# Fitting a minibinder to an AraC/XylS-type domain

The surface this binder covers is mostly helical, with hydrophobic and aromatic side chains set among polar and charged ones. It belongs to an HTH araC/xylS-type domain-containing protein from Pseudomonadota, and the sequence shown may be just one domain of it.

Target sequence: MVALMHEEIAHAWTLDELARRAGLSRTALAERFRKTMGDTPLNHLRTLRMQQAVQLLTETDRPLEAVATAIGYQDAFSFSKVFKRSVGLSPKAFRQRDAEDRLNFWRFKTES

Starting minibinder, 89 residues: MEKLKKKVLKEFEDFIKKAGLNKYPYKQLKSLAELLENSKFKNKKDAIEKIYKIARPFSHKIAVPKGYKKGQKFLKKVAKILKKEMKKN

Predicted structure:
Amino acid sequence: MVALMHEEIAHAWTLDELARRAGLSRTALAERFRKTMGDTPLNHLRTLRMQQAVQLLTETDRPLEAVATAIGYQDAFSFSKVFKRSVGLSPKAFRQRDAEDRLNFWRFKTES
Amino acid sequence: MEKLKKKVLKEFEDFIKKAGLNKYPYKQLKSLAELLENSKFKNKKDAIEKIYKIARPFSHKIAVPKGYKKGQKFLKKVAKILKKEMKKN
Repeated sequence: MVALMHEEIAHAWTLDELARRAGLSRTALAERFRKTMGDTPLNHLRTLRMQQAVQLLTETDRPLEAVATAIGYQDAFSFSKVFKRSVGLSPKAFRQRDAEDRLNFWRFKTES
Repeated sequence: MEKLKKKVLKEFEDFIKKAGLNKYPYKQLKSLAELLENSKFKNKKDAIEKIYKIARPFSHKIAVPKGYKKGQKFLKKVAKILKKEMKKN
């Protein structure tokens, strides 16, 4: 199930479609997913999408529209709202701070 | 160097526990442990640099569910651990 979400992360998954592809009822899918992952299937998909977005933001220079589309959002505005709610920074700010963090170990002041 | 790996792994485990993350962090903890276990180091400086590079993406694993600031707290504690090790003779 998680591998299927990863393979088609941008797909507009519904609970019914996930259950059908897994060969389970909606209730059985939700229960099995809660038991094994401690989460709902769609909330886990959102988490996977945000983790993929972080990877794209930090490892590429792709514009926000391209990042949004790659993970299944219709536009950068919708993506940015969810990202900011999850991470606490806009995607642009996160990208900028991550670049600074890569250098911070070399530039960290020794704290006495 | 094995003590340094254990300290970094324990720090990640502690942040997972404080964050109240579900079973998902268990897989991330195992992934971090495997990456650290498989790492070989030339010297102390090399070890510190490689362990930081291995640990940094895991701050993102915390940031997505719990926010950027929480992920940064993990990374700062890792950096402090590594800086203390650099100062040892």

All structures here are predicted, and every effect on binding is computed from them rather than measured. Each candidate is made by editing the template, meaning the best binder so far.

## 1. Lys66Tyr

Problem: Binder Lys66, in helix 3, has no steady contact with the target. Does Lys66Tyr reduce the binder's predicted affinity?

Solution: No, it raises it greatly, and this candidate becomes the template. Tyr66 has no steady partner either. Elsewhere, the backbone of binder Lys61 gains a hydrogen bond to target Gln51, while binder Lys23 loses one to the target's backbone. The effect may be indirect, as the contacts do not explain its size.

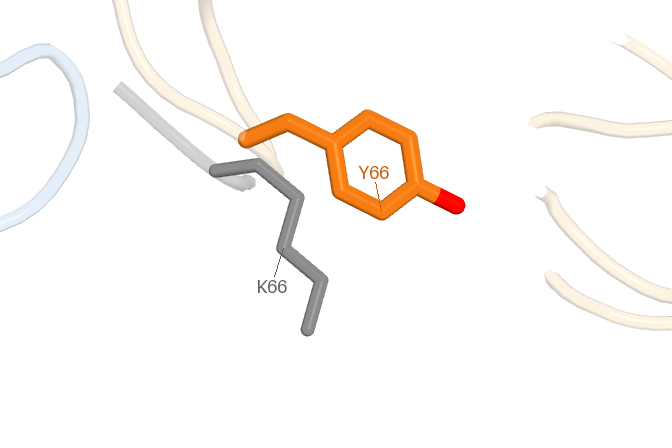
Lys66Tyr, with the old side chain gray and the new one orange; target residues, blue in close-ups, are too distant to appear here. Dashes in these pictures mark polar contacts in a single prediction; a bond that most other predictions lack is treated as absent in the text.

## 2. Glu49Asp

Problem: Binder Glu49, in helix 3, rests against target Trp106 and forms a salt bridge with target Lys109. Does the Glu49Asp variant hold on more tightly?

Solution: Seemingly not; its predicted grip stays similar, and the template stands. Aspartate keeps the charge but is shorter, and it loses both contacts, which suggests that neither is essential.

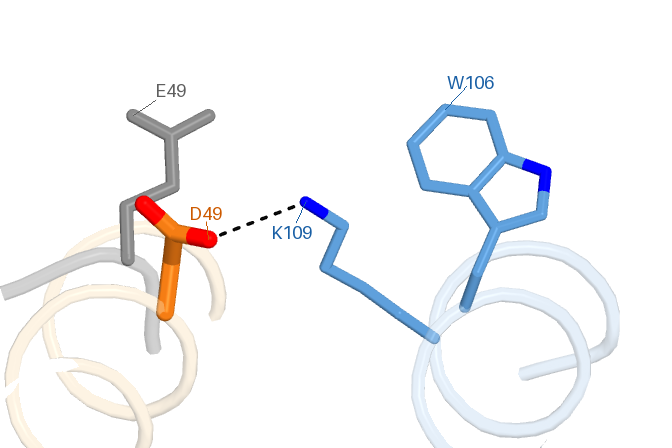
Glu49Asp beside target Trp106 and Lys109.

## 3. Lys61Arg

Problem: Binder Lys61, in helix 3, hydrogen-bonds through its backbone to target Gln51. Is binding diminished in the Lys61Arg variant?

Solution: No, predicted binding is about the same, and the edit is not kept. Arg61 lies against target Gln51 without the hydrogen bond. Either long, positive side chain appears acceptable here.

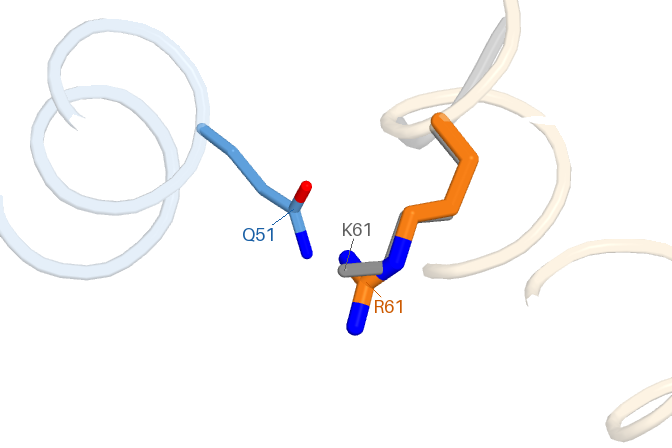
Lys61Arg beside target Gln51.

## 4. Tyr52Asp

Problem: Binder Tyr52, in helix 3, presses against target Phe105 and Trp106. Does Tyr52Asp reduce the binder's affinity?

Solution: Yes, predicted affinity falls steeply, so tyrosine stays. Asp52 reaches only target Trp106, and the salt bridge from binder Glu49 to target Lys109 is among the other losses. A small, charged side chain probably covers this aromatic patch poorly and is costly to shield from water.

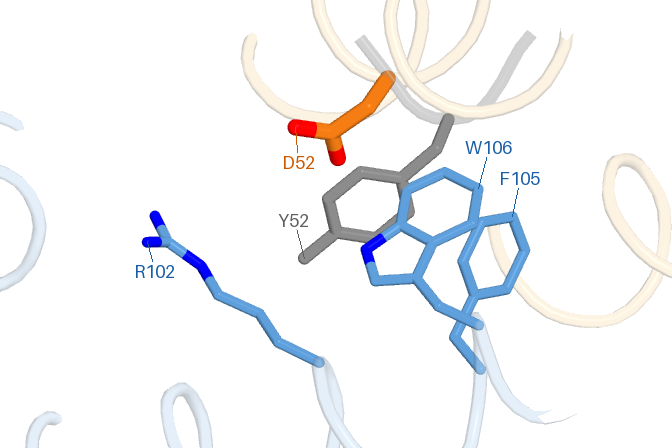
Tyr52Asp with target Arg102, Phe105 and Trp106.

## 5. Val64Leu

Problem: Binder Val64, in helix 3, sits against target Met50 and Gln51, and its backbone hydrogen-bonds to target Ser86. Does the Val64Leu variant hold on more tightly?

Solution: Seemingly not; its modelled grip loosens, and valine stays. Leu64 keeps those contacts and adds target Val54, but binder Glu49 loses its salt bridge and binder Lys61 its backbone hydrogen bond. The larger side chain may shift how the binder sits.

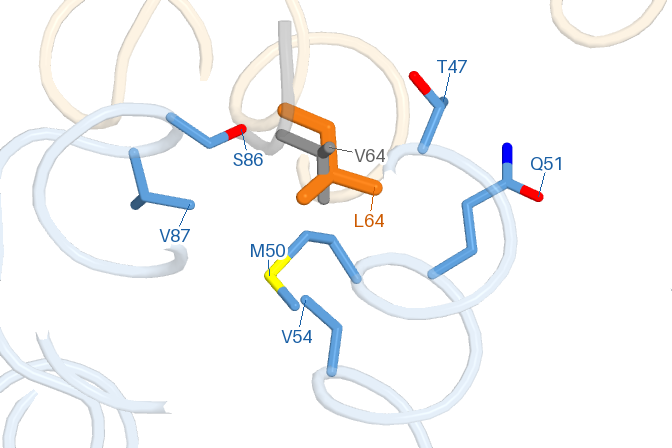
Val64Leu with target Met50, Gln51, Val54 and Ser86.

## 6. His60Val, Gln72Arg and Ala79Leu

Problem: Binder His60, in helix 3, touches target Val54 and Thr58 and hydrogen-bonds to target Asp98. In helix 4, binder Gln72 grazes target Asp101, and binder Ala79 meets target Phe105. Is binding diminished with His60Val, Gln72Arg and Ala79Leu?

Solution: Yes, predicted binding is greatly diminished, and none is kept. Val60 retains only target Val54. Arg72 forms a salt bridge with target Asp101 but approaches the positive target Arg97, while Leu79 still meets target Phe105. Losing histidine's hydrogen bond and bringing like charges together are plausible costs, though the edits cannot be separated.

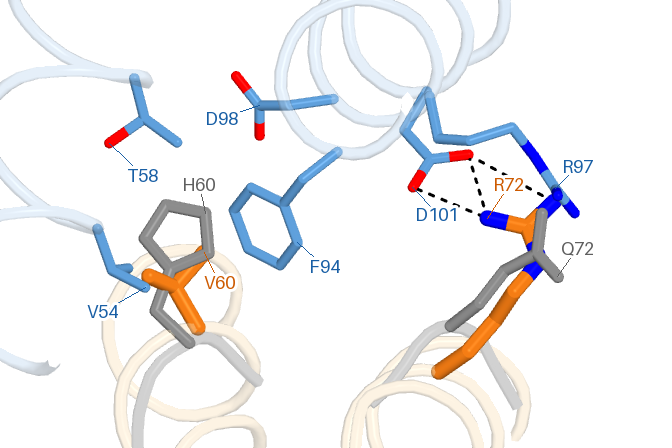
His60Val and Gln72Arg with target Val54, Thr58, Arg97, Asp98 and Asp101.

## 7. Val64Pro

Problem: Binder Val64 contacts target Met50 and Gln51, with a backbone hydrogen bond to target Ser86. Does Val64Pro reduce the binder's affinity?

Solution: Yes, the prediction is far worse, and the template stands. The complex cannot be modelled with confidence, so the new contacts are unknown. Proline has no backbone NH and restricts the chain's shape, which may distort this part of helix 3.

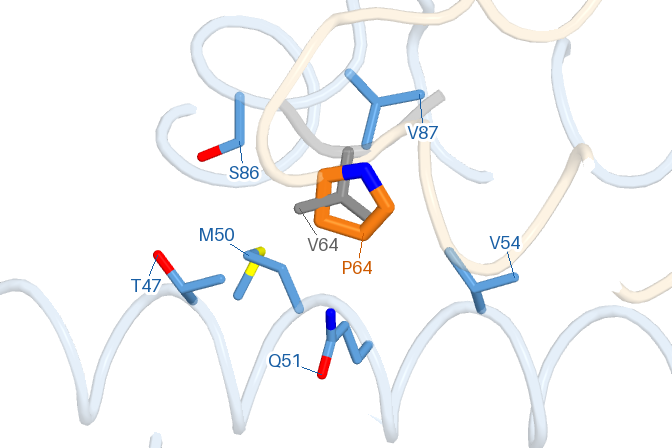
Val64Pro with target Met50, Gln51 and Ser86.

## 8. Pro65Val, Lys69Glu and Ala79Val

Problem: Binder Pro65, in helix 3, brushes target Gln51. In helix 4, binder Lys69 has no steady partner and binder Ala79 meets target Phe105. Does the variant with Pro65Val, Lys69Glu and Ala79Val hold on more tightly?

Solution: Seemingly yes; predicted binding improves, and all three edits enter the template. Val65 brushes target Thr47, Glu69 finds no partner, and Val79 lies against target Phe105. Binder Arg56, His60 and Val64 gain packing with target Arg102, Phe94 and Val54 respectively, although binder Tyr68 loses its hydrogen bond to target Asp101. A snugger overall fit may explain the gain, but no single edit can be credited.

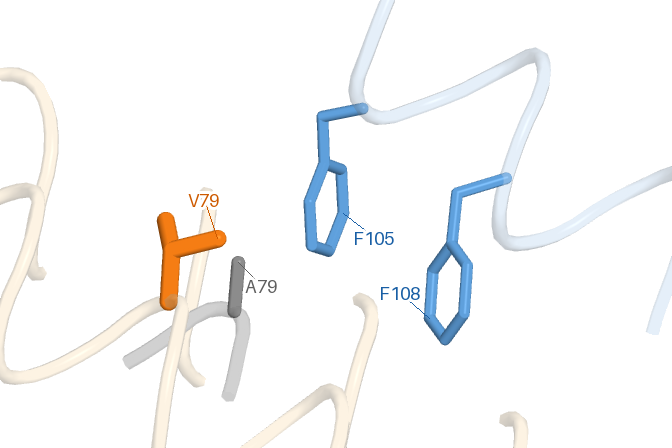
Ala79Val with target Phe105 and Phe108.

## 9. Lys45Thr, Tyr52Lys and Ala63Val

Problem: In helix 3, binder Tyr52 now covers target Arg102, Phe105 and Trp106. Binder Lys45 grazes target Lys109, and binder Ala63 skims target Ser86, Val87 and Phe94. Is binding diminished with Lys45Thr, Tyr52Lys and Ala63Val?

Solution: Yes, computed binding drops sharply, and the template stands. Thr45 grazes target Thr110, and Val63 settles against target Val87 and Phe94. Lys52 contacts target Trp106 and Phe108, hydrogen-bonding to the former's backbone, but leaves target Phe105. Given Tyr52Asp, the missing ring is the likeliest cause, though the other edits may contribute.

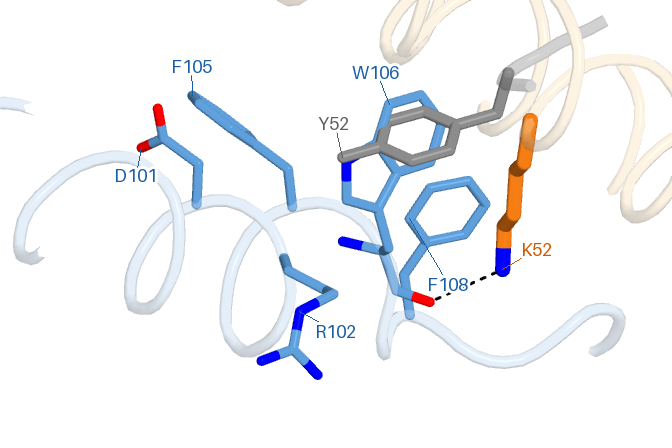
Tyr52Lys with target Arg102, Phe105, Trp106 and Phe108.

## 10. Tyr24Trp and Lys27Gln

Problem: In helix 2, binder Tyr24 lies against target His44, Thr47, Leu48 and Gln51, hydrogen-bonding to the last. Binder Lys27 has no steady partner. Do Tyr24Trp and Lys27Gln reduce affinity?

Solution: No, they leave predicted affinity about as it is, and neither is kept. Trp24 trades target Thr47 for Met37 and loses the hydrogen bond, while Gln27 stays unengaged. Binder Gln28 now bonds to target Gln51, perhaps compensating. The site seems to accept a larger ring.

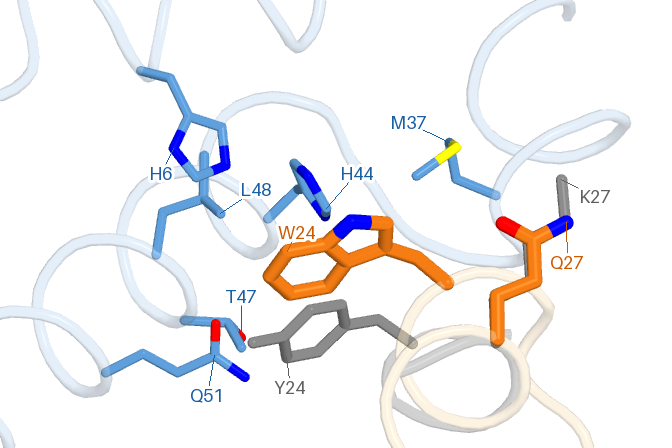
Tyr24Trp and Lys27Gln with target Met37, His44, Leu48 and Gln51.

## 11. Tyr68Met and Met86His

Problem: In helix 4, binder Tyr68 nestles among target Val87, Leu89, Phe94 and Arg97, sharing a backbone hydrogen bond with that valine. Binder Met86 touches target Phe108, Lys109 and Ser112. Does the variant with Tyr68Met and Met86His hold on more tightly?

Solution: Seemingly not; its predicted grip loosens, and both edits are dropped. Met68 keeps the backbone bond but no longer packs against target Val87. His86 gains a hydrogen bond to target Ser112 but leaves target Lys109. Poorer packing at either position could be responsible.

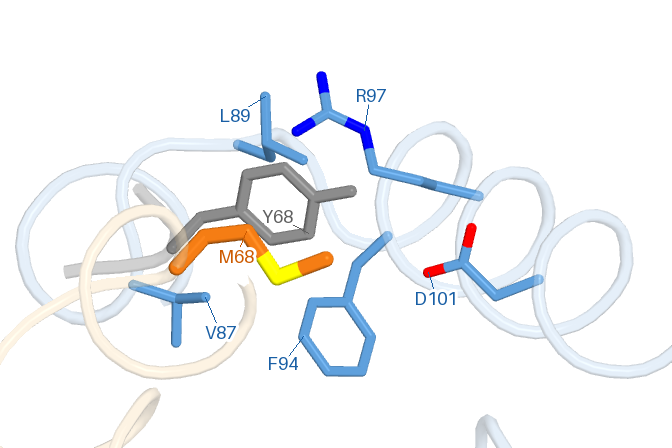
Tyr68Met with target Val87, Leu89, Phe94 and Arg97.

## 12. Lys23Pro and Tyr24Trp

Problem: In helix 2, binder Lys23 touches target Gly38, while binder Tyr24 meets target His44, Thr47, Leu48 and Gln51. Is binding diminished with Lys23Pro and Tyr24Trp?

Solution: No, modelled binding is essentially unchanged, and the template stands. Both new residues reach target Met37. Trp24 keeps tyrosine's packing partners, and binder Gln28 again takes over hydrogen bonding to target Gln51. These exchanges apparently balance out.

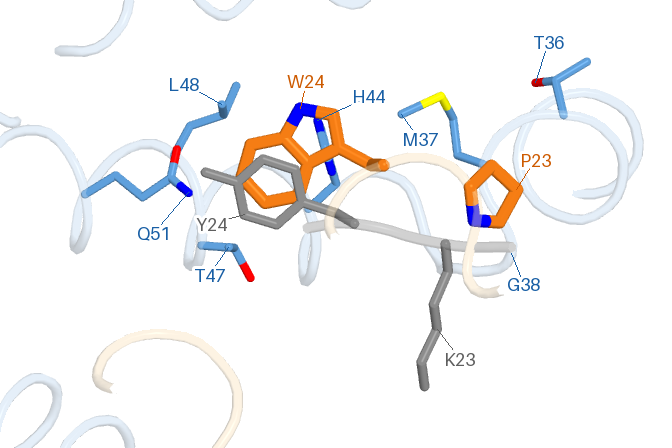
Tyr24Trp and Lys23Pro with target Met37, Gly38, His44 and Gln51.

## 13. Lys45Glu and Pro57Ala

Problem: In helix 3, binder Lys45 only just reaches target Lys109, and binder Pro57 has no steady partner. Do Lys45Glu and Pro57Ala reduce affinity?

Solution: No, predicted affinity stays level, and neither is kept. Glu45 forms a salt bridge with target Lys109, while Ala57 remains unengaged. Binder Met86 and Lys87 gain packing, but binder Tyr24, His60 and Val64 each lose some. The charge pair may be worth little, or those losses may offset it.

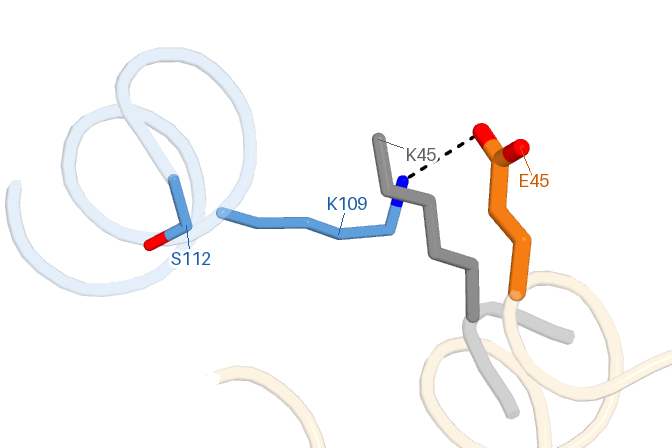
Lys45Glu with target Lys109 and Ser112.

## 14. Asn22Trp and Glu49Val

Problem: Binder Asn22, in a loop, skims target Thr36, Met37 and Gly38. Binder Glu49 touches target Trp106 and pairs with target Lys109. Does the variant with Asn22Trp and Glu49Val hold on more tightly?

Solution: Seemingly not; its computed grip stays similar, and the template stands. Despite its bulk, Trp22 only skims the same residues. Val49 touches just target Lys109, without a salt bridge. As with Glu49Asp, that bridge looks dispensable.

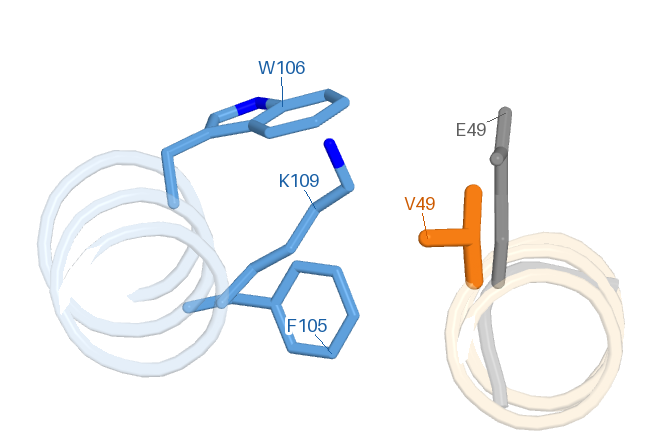
Glu49Val with target Phe105, Trp106 and Lys109.

## 15. Lys23Pro and Tyr66Lys

Problem: Binder Lys23 touches target Gly38, and binder Tyr66 has no steady partner. Is binding diminished with Lys23Pro and Tyr66Lys, which restores the starting lysine?

Solution: No; predicted binding is enhanced, and both edits enter the template. Pro23 rests against target Met37, while Lys66 makes no steady contact. Binder Tyr24 leaves target Thr47 and Gln51 and hydrogen-bonds to target His6, as binder Gln28 bonds to target Gln51. Helix 2 may be better seated. Yet Pro23 brings no gain alongside Trp24, and Tyr66 helps in the starting design, so these effects seem to depend on the surrounding sequence.

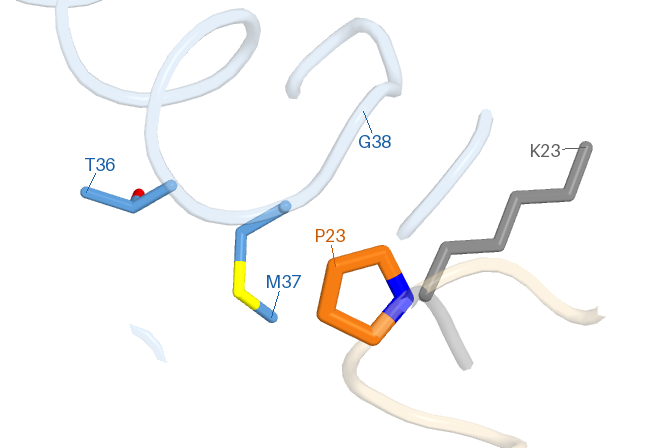
Lys23Pro with target Thr36, Met37 and Gly38.

## 16. Lys83Trp and Lys87Leu

Problem: In helix 4, binder Lys83 lies against target Phe108, which binder Lys87 lightly brushes. Do Lys83Trp and Lys87Leu reduce affinity?

Solution: Yes, predicted affinity falls greatly, and both lysines stay. Neither replacement holds a steady contact, and binder Pro23, Tyr24 and Gln28 also lose interactions. Lysine's flexible carbon chain can lie along an aromatic ring; these more hydrophobic replacements may fit less well and shift the whole binder.

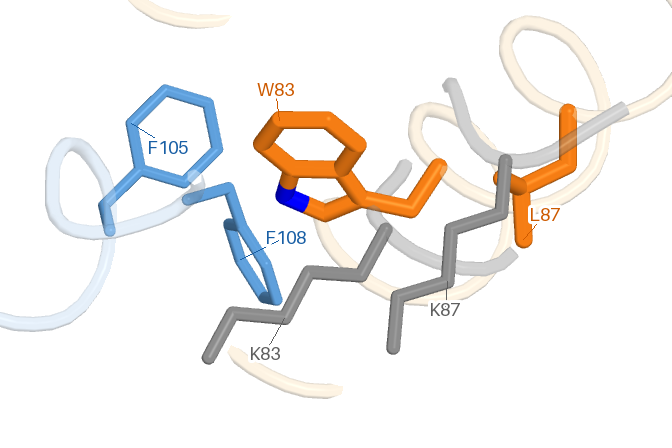
Lys83Trp and Lys87Leu with target Phe105 and Phe108.

## 17. Asn22Asp, Pro23Ile and Tyr24Phe

Problem: Binder Asn22 skims target Met37, Gly38 and Asp39, and binder Pro23 touches target Met37. Binder Tyr24 meets target Met37, His44 and Leu48 and hydrogen-bonds to target His6. Does the variant with Asn22Asp, Pro23Ile and Tyr24Phe hold on more tightly?

Solution: Seemingly not; its predicted grip stays similar, and the template stands. Ile23 and Phe24 preserve the packing, though the hydrogen bond is gone and Asp22 sits near the like-charged target Asp39. The ring at binder position 24 probably matters more than its hydroxyl.

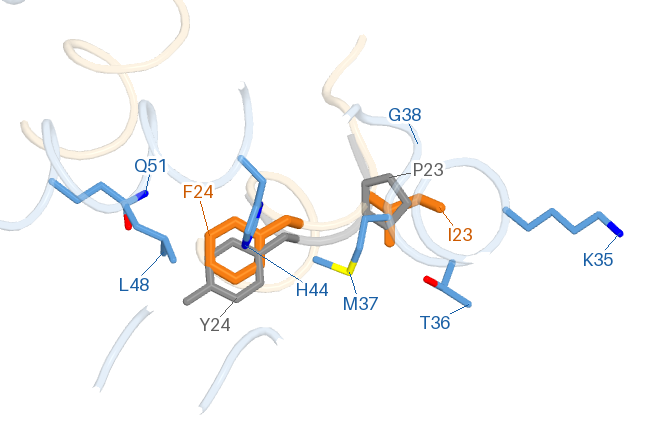
Tyr24Phe and Pro23Ile with target Met37, His44 and Leu48.

## What the target wants from a binder

The best design overall is candidate 15: MEKLKKKVLKEFEDFIKKAGLNPYPYKQLKSLAELLENSKFKNKKDAIEKIYKIARPFSHKIAVVKGYEKGQKFLKKVVKILKKEMKKN

It carries Lys23Pro, Pro65Val, Lys69Glu and Ala79Val, with position 66 back to lysine. Its predicted binding is far better than the starting design's, and its interface is modelled with confidence.

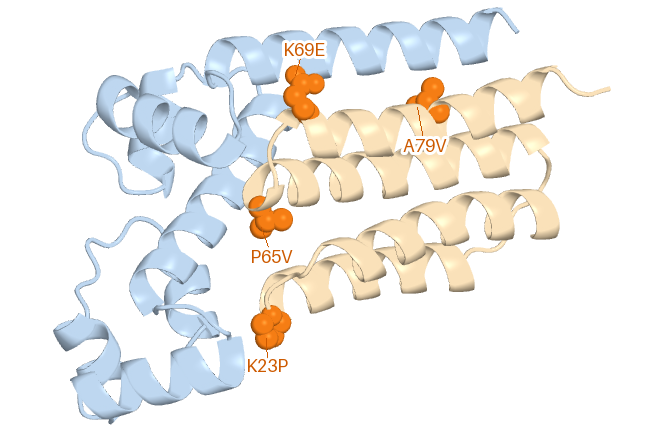
The final complex, with the target pale blue, the binder pale orange and side chains that differ from the start as orange spheres.

In binder helix 3, the predictions most clearly favor aromatic Tyr52 against target Phe105 and Trp106, and compact Val64 against target Met50 and Gln51. Combined edits also support keeping binder His60, which joins packing with a hydrogen bond to target Asp98. Binder Arg56, never edited, forms salt bridges with target Glu59 and Asp98.

In helix 4, the favored binder places Tyr68 against target Val87, Leu89 and Phe94, nonpolar Val79 against target Phe105, and long, flexible Lys83 and Met86 along target Phe108. In helix 2, proline or isoleucine at position 23 suits target Met37, and all three aromatic residues tried at position 24 are tolerated.

The predictions argue against a charged residue at binder position 52, leucine or proline at 64, and the tryptophan and leucine pair at 83 and 87. Candidates that add or remove a salt bridge to target Lys109 by editing position 45 or 49 change little, so the predictions favor preserving well-fitted packing over adding charge pairs there.